Design review: a minibinder for a ProQ/FinO domain-containing protein

The target was a ProQ/FinO domain-containing protein from the Sinorhizobium/Ensifer group.

Target sequence: MGQKPATTKFSRKNSSPVLAREREVAKTEAINTLLTRSIAILPAKLGDPIRPFALGLWNDIRPLLKPEISVTALRKAMATYVHSRSYQIAVARPGSFRHDINGEPVEPVSDADRLDALKKHESFKEGDGLSRPEPAAPAPLSKTEAIRLSLLRRKETRR

Starting binder sequence: SEDFLRKLVPIFYEGLDNEEMLKGDFSMMNSSQQDGMLLLLDIAIEYERLKKNGEVSEPAEDFFIRKFRSLSEKEQQQIRDLAEFYRDD

The two are predicted to dock like this:
Amino acid sequence: MGQKPATTKFSRKNSSPVLAREREVAKTEAINTLLTRSIAILPAKLGDPIRPFALGLWNDIRPLLKPEISVTALRKAMATYVHSRSYQIAVARPGSFRHDINGEPVEPVSDADRLDALKKHESFKEGDGLSRPEPAAPAPLSKTEAIRLSLLRRKETRR
Amino acid sequence: SEDFLRKLVPIFYEGLDNEEMLKGDFSMMNSSQQDGMLLLLDIAIEYERLKKNGEVSEPAEDFFIRKFRSLSEKEQQQIRDLAEFYRDD
Repeated sequence: MGQKPATTKFSRKNSSPVLAREREVAKTEAINTLLTRSIAILPAKLGDPIRPFALGLWNDIRPLLKPEISVTALRKAMATYVHSRSYQIAVARPGSFRHDINGEPVEPVSDADRLDALKKHESFKEGDGLSRPEPAAPAPLSKTEAIRLSLLRRKETRR
Repeated sequence: SEDFLRKLVPIFYEGLDNEEMLKGDFSMMNSSQQDGMLLLLDIAIEYERLKKNGEVSEPAEDFFIRKFRSLSEKEQQQIRDLAEFYRDD
């Protein structure tokens, strides 16, 4: 019979917003530096919430790219931020929302995208070891077929 | 003009080698651009199957241009929309 420890319980639940640390602020500053103005969806300072992006947000951000900056540079800066651990945790949270360029919620993150982000989050936590037992795949798909299925599933479960 | 495909196809294949970046890009695309990506993936799957079977020997870029010509105007526009996502000024 285990005793309940009286003094070591954290009061905060996993449903709390994910807050930007110095790494996330640096990544979002790298994005904003490429734009003609800063955008409100990105955390600007420590403790600002990390907000998952709306689908199609690129169409709102792309017009703000400084004319001397390549689209590839913007894509790379955006990818660096969205692949961060904190961003993936923010997407994976129960009840997470996607936000417009002004930081306003527009729709829930789909269950498929939330699960995908959860899998990436678990990969961050495990570090190494033997490969986890993945469910036995049916007849093996090629790499390209697997990518297509993954992206198609994300599109079909949206909304 | 179809010259845009000679730039897009290498970018697409770089994306296949960097799946995480490709997934990030996809989440930022609108519906038309996402359909364009799915079309390129369909073409790539066909190319890889034919190449594995020895049924095609042309370079990927030429195959993609030929397949693009056979697509509907709507599908061609979806691929043009996708190219705009990657377009450098």

All structures and effects on binding described here were computed, with nothing measured in the lab.

The first design changed E20->L in binder helix 2 and M29->R in the following loop, and predicted binding was reduced. E20 had formed a salt bridge with target K120 and a backbone hydrogen bond to target H83, while M29 had only grazed target G56. Leucine cannot keep a salt bridge, but the variant could not be placed reliably on the target, so the cause remained uncertain.

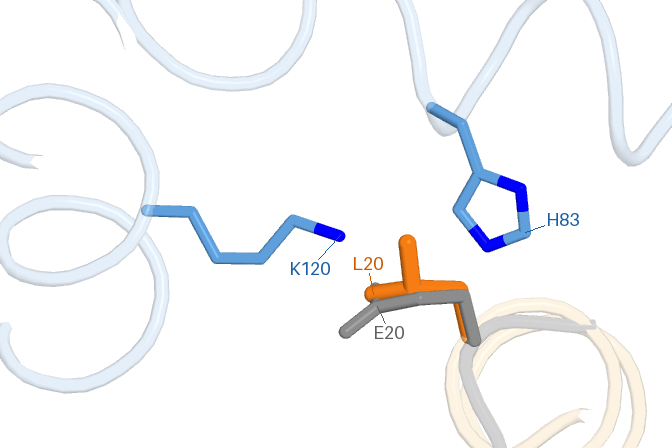
E20->L overlaid on the parent's pose near target H83 and K120, with the old side chain gray, the new one orange and target residues blue. Each close-up shows one of several predicted models, with close polar atoms joined by dashes; the text counts only contacts that most of the models share.

With L22->F in helix 2 and I45->V in helix 3, predicted binding was unchanged. F22 kept the contact with target L151 and also reached I147. The shorter V45 stayed against target T144 and E145 but lost R148. Added and lost packing may have balanced out, and the starting binder remained the parent sequence.

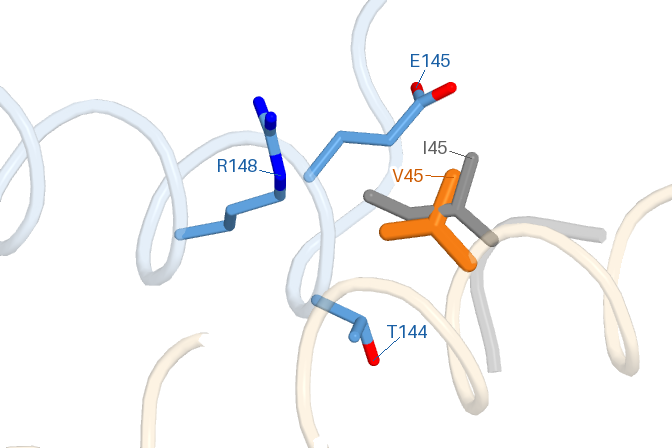
I45->V beside target T144, E145 and R148.

Pairing L16->I in helix 1 with R87->E near the C-terminus decreased predicted affinity. I16 retained the backbone hydrogen bond to target K143 and added packing against I147. Residue 87 had little contact with target R62 and V71 whichever charge it carried. These contacts did not account for the loss.

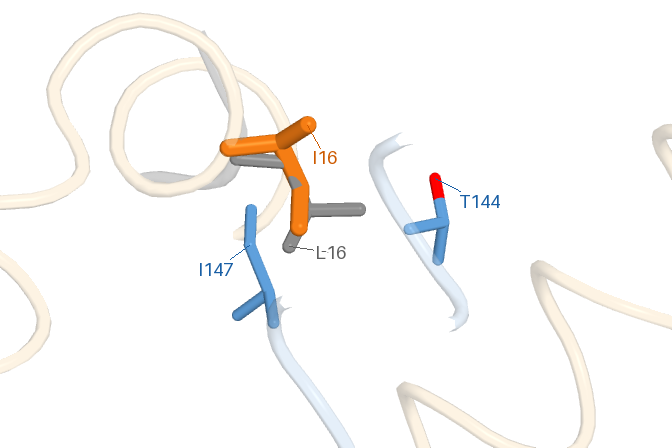
L16->I beside target T144 and I147.

D25->N in helix 2 and L41->Y in helix 3 gave a predicted loss. D25 had formed a salt bridge with target R75, which the neutral asparagine hardly contacted. Y41 extended the leucine's packing on target R148 to T144, I147 and L151. The missing charge pair may have outweighed this, or the ring may have fitted poorly.

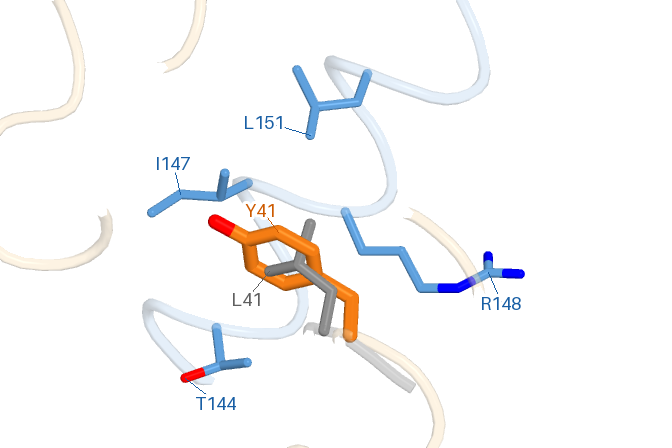
L41->Y among target T144, I147, R148 and L151.

Predicted binding was reduced by L16->K together with M37->F and L41->F in helix 3. K16 traded the backbone hydrogen bond to target K143 for a hydrogen bond to T144, and neighbouring binder D17 lost its salt bridge to K143. F37 settled against target L151, and F41 covered the same residues as the tyrosine had. Broader aromatic packing apparently could not make up for the loosened hold on K143.

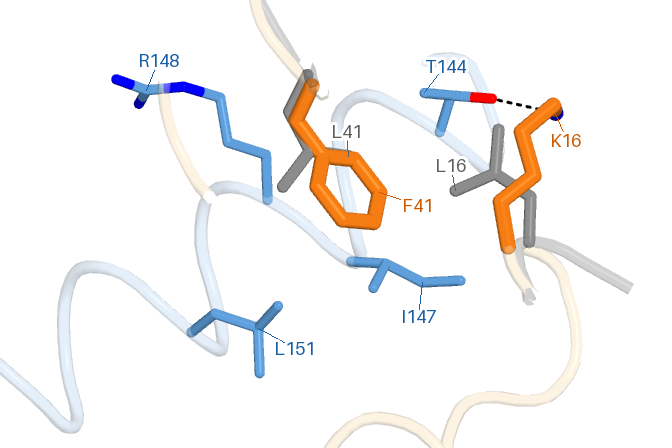
L41->F and L16->K with target T144, I147, R148 and L151.

S31->D in helix 3 and F85->M in helix 5 produced a large predicted gain. Serine had hydrogen-bonded to target K155, whereas aspartate formed salt bridges with both K155 and R158, a natural match for this basic stretch. M85 gave up the ring's contact with target R75 but stayed on W58 and added a backbone hydrogen bond to it. Binder M28 also gained packing on target F53 and backbone hydrogen bonds with G56 and L57. Either change could have contributed, and both were carried into the new parent sequence.

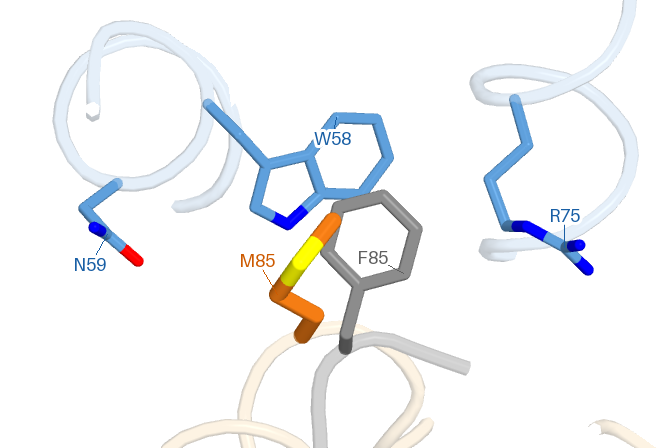
F85->M near target W58, N59 and R75.

Predicted affinity decreased sharply with L41->E and M85->Y. Glutamate kept the leucine's contact with target R148 without forming a salt bridge, and lost I147, suggesting that charge was a poor substitute for nonpolar packing here. Y85 touched target R75 as well as W58, but binder M28 lost its contacts with target F53 and L57, and binder Q33 its hydrogen bond to target N59.

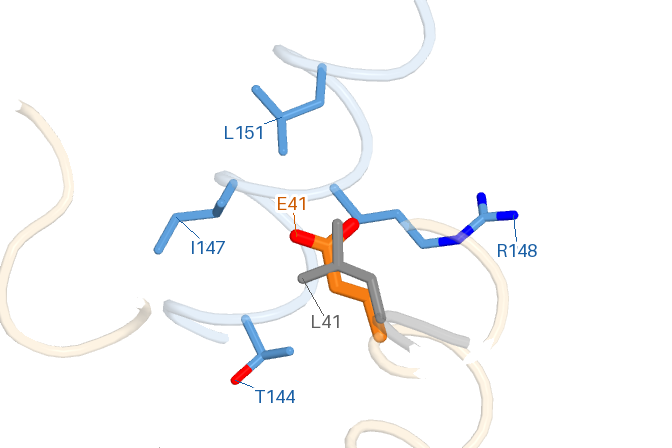
L41->E among target T144, I147, R148 and L151.

The next design combined K23->F in helix 2 with N30->D in the loop, and predicted binding was improved. K23 had put a positive charge next to target R154. Phenylalanine removed that charge and packed against target S150, L151 and R154. D30 hydrogen-bonded to target N59, which the asparagine had only brushed. Both were plausible sources of the gain, and both joined the parent sequence.

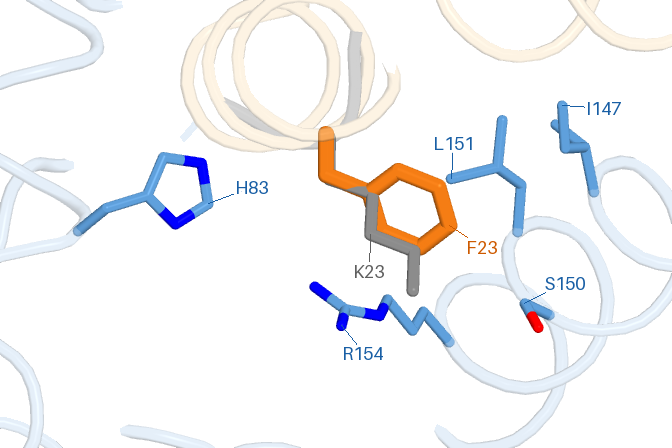
K23->F with target H83, I147, S150, L151 and R154.

A predicted loss followed S27->Y in helix 2 and D88->N in the C-terminal tail. Serine had sat loosely near target A54, L55 and V82, while tyrosine packed on R154. N88 reproduced the aspartate's packing and hydrogen bond to the backbone of target V71. The tyrosine was thus the likelier cause, though the contacts showed no clear defect.

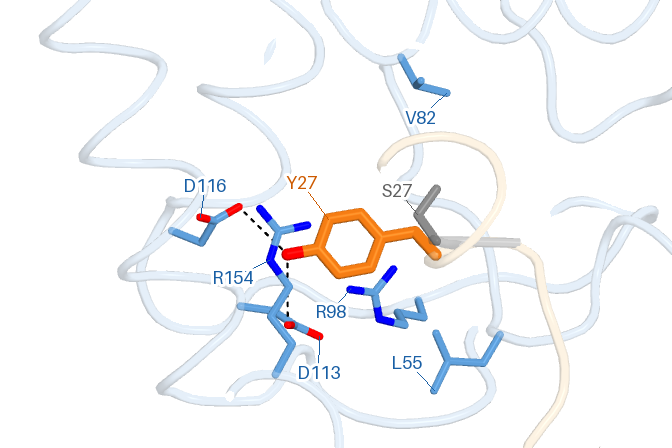
S27->Y with target L55, V82, R98, D113, D116 and R154.

Changing F23->K, D25->W and Y86->F reduced predicted binding. Lysine largely withdrew from target S150, L151 and R154. W25 packed on target W58 and R75 at the cost of the R75 salt bridge, while F86 in helix 5 lay against R75 as tyrosine had. The lost packing at 23 and the lost charge pair at 25 were both reasonable suspects.

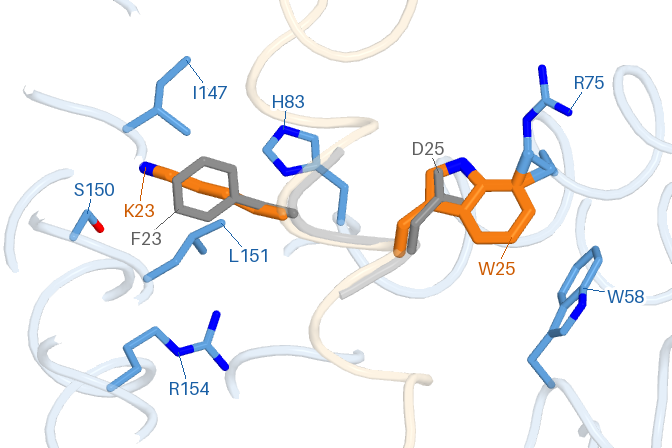
F23->K and D25->W with target W58, R75, H83, I147, S150, L151 and R154.

D42->A in helix 3, combined with D88->N, left predicted binding unchanged. Alanine still touched target R148 without the salt bridge, and N88 again held target V71. Neither charge seemed essential, which added to the suspicion that Y27 had caused the earlier loss. The parent sequence was retained.

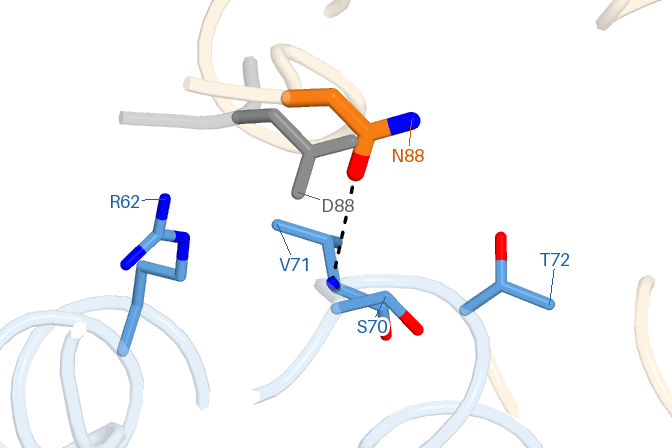
D88->N near target R62, S70, V71 and T72.

L16->I, E48->I and R87->P together caused a large predicted loss. I16 kept its backbone hydrogen bond to target K143, but its packing moved from I147 to K143 and T144. In helix 3, isoleucine could not replace the hydrogen bond from E48 to target T144. P87 packed on target V71 and lost the backbone hydrogen bond to R62, while binder M85 lost its own to target W58. The loss may have reflected polar anchors giving way at both ends of the site.

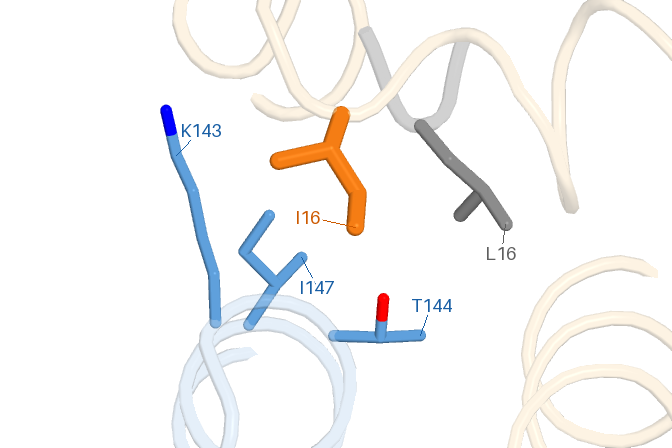
L16->I beside target K143, T144 and I147.

Reverting D30->N and M85->F steeply decreased predicted affinity. N30 lost the hydrogen bond to target N59. F85 kept the methionine's contacts with target W58 and added R75, yet binder M28 lost its packing on target F53 and its backbone hydrogen bonds with L57 and W58. A less well seated segment around binder residues 28 to 30 was a possible explanation, though neither reversion was tested alone.

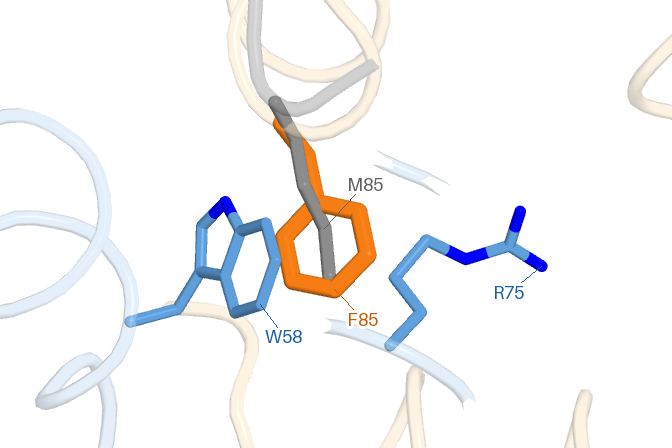
M85->F beside target W58 and R75.

With G24->M in helix 2 and D31->K and D35->W in helix 3, predicted binding was greatly reduced. Methionine reached target A79, V82, H83 and K120, where glycine had made little contact. However, D31 and D35 had both formed salt bridges with target K155. K31 barely reached it and brought a like charge, while W35 offered only packing on target L152 and K155. Stripping the acids from this basic patch probably did much of the damage, and binder M28 again lost its backbone bonds to target L57 and W58.

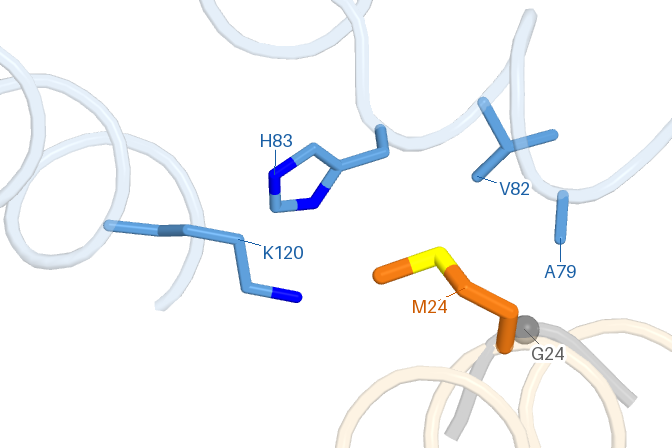
G24->M among target A79, V82, H83 and K120.

M21->D, F23->R and F26->W, all in helix 2, made no appreciable difference to predicted binding and were not kept. D21 exchanged packing on target R75 and K76 for a salt bridge with K76. R23 hydrogen-bonded to target S150 but sat close to the like charge of R154. W26 kept target L151 and added K155. Gains and losses may have cancelled, so a positive residue at 23 was tolerated in this company.

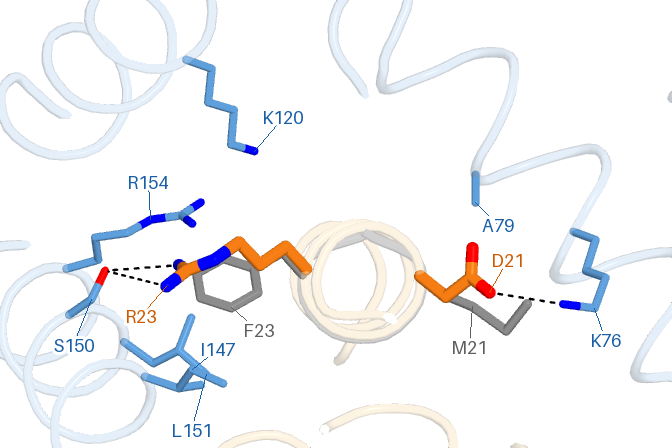
F23->R and M21->D with target K76, A79, K120, I147, S150, L151 and R154.

Predicted affinity increased with G24->F, S27->Q and M85->F. F24 put a ring against target R75, M78, A79 and V82, a largely nonpolar surface that glycine had left almost unused. Q27 packed on target L55 and made a backbone hydrogen bond with G56, as binder M29 lost its own bond to that residue. F85 kept only the packing on target W58. Because M85->F had also appeared in a large loss, the helix 2 changes were the likelier contributors. All three entered the parent sequence.

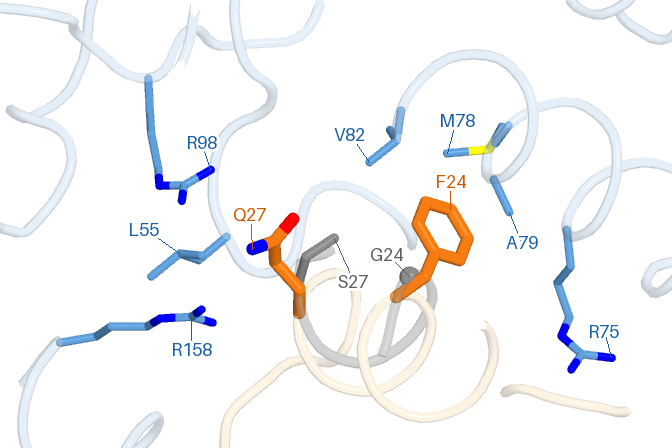
G24->F and S27->Q with target L55, R75, M78, A79, V82, R98 and R158.

E19->Q in helix 2 and Q34->D in helix 3 left predicted binding about where it was. Q19 packed on target I147 just as glutamate had. D34 replaced a hydrogen bond to target K155 with salt bridges to K155 and R159. With D31 and D35 already paired with K155, another acid may have had little to add, and neither change was kept.

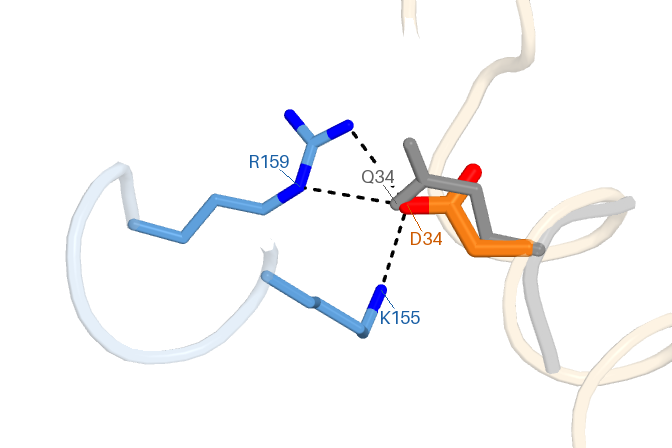
Q34->D beside target K155 and R159.

The best design overall was the parent sequence established by G24->F, S27->Q and M85->F. It differed from the start by K23->F, G24->F, S27->Q, N30->D and S31->D, with position 85 back at phenylalanine. Its predicted binding was greatly improved, and its interface was modelled with confidence.

Final binder sequence: SEDFLRKLVPIFYEGLDNEEMLFFDFQMMDDSQQDGMLLLLDIAIEYERLKKNGEVSEPAEDFFIRKFRSLSEKEQQQIRDLAEFYRDD

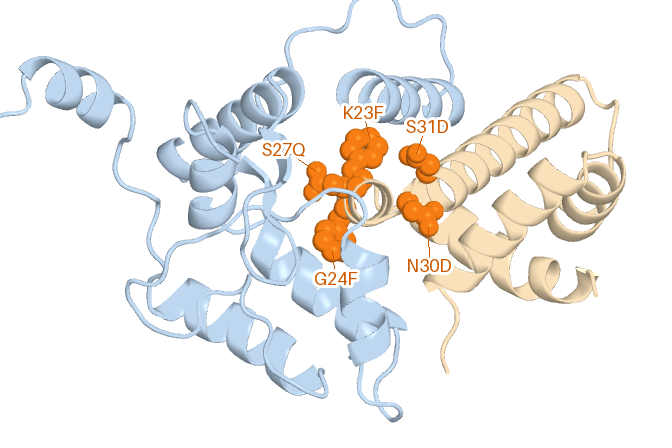
The whole final complex, with the target pale blue, the binder pale orange and side chains that differ from the start shown as orange spheres.

Changes were always tested in groups, so preferences at single positions were inferred. On the target helix running from K143 to R158, the predictions favored acidic binder residues at 31 and 35 facing K155, phenylalanine at 23 against S150, L151 and R154, and leucine at 41 against R148. Binder D17 and E48 supplied polar anchors to target K143 and T144. On the other part of the site, they favored phenylalanine at 24 over target M78, A79 and V82, glutamine at 27 beside L55, and aspartates at 25 and 30 for R75 and N59. Binder M28 packed among target F53, L57, W58 and M78, and its contacts weakened in several of the largest predicted losses. Position 85 could cover target W58 with methionine or phenylalanine, depending on the accompanying changes.

The predictions argued against stripping the acids around target K155, removing binder D25 or E48, replacing binder L16, and putting an aromatic or acidic residue at 41 or tyrosine at 27. Charges at binder positions 19, 42 and 88 appeared dispensable. Overall, they favored nonpolar side chains on the target's nonpolar patches, flanked by well-placed acids and backbone hydrogen bonds, while extra bulk or additional salt bridges did not reliably bring a predicted gain.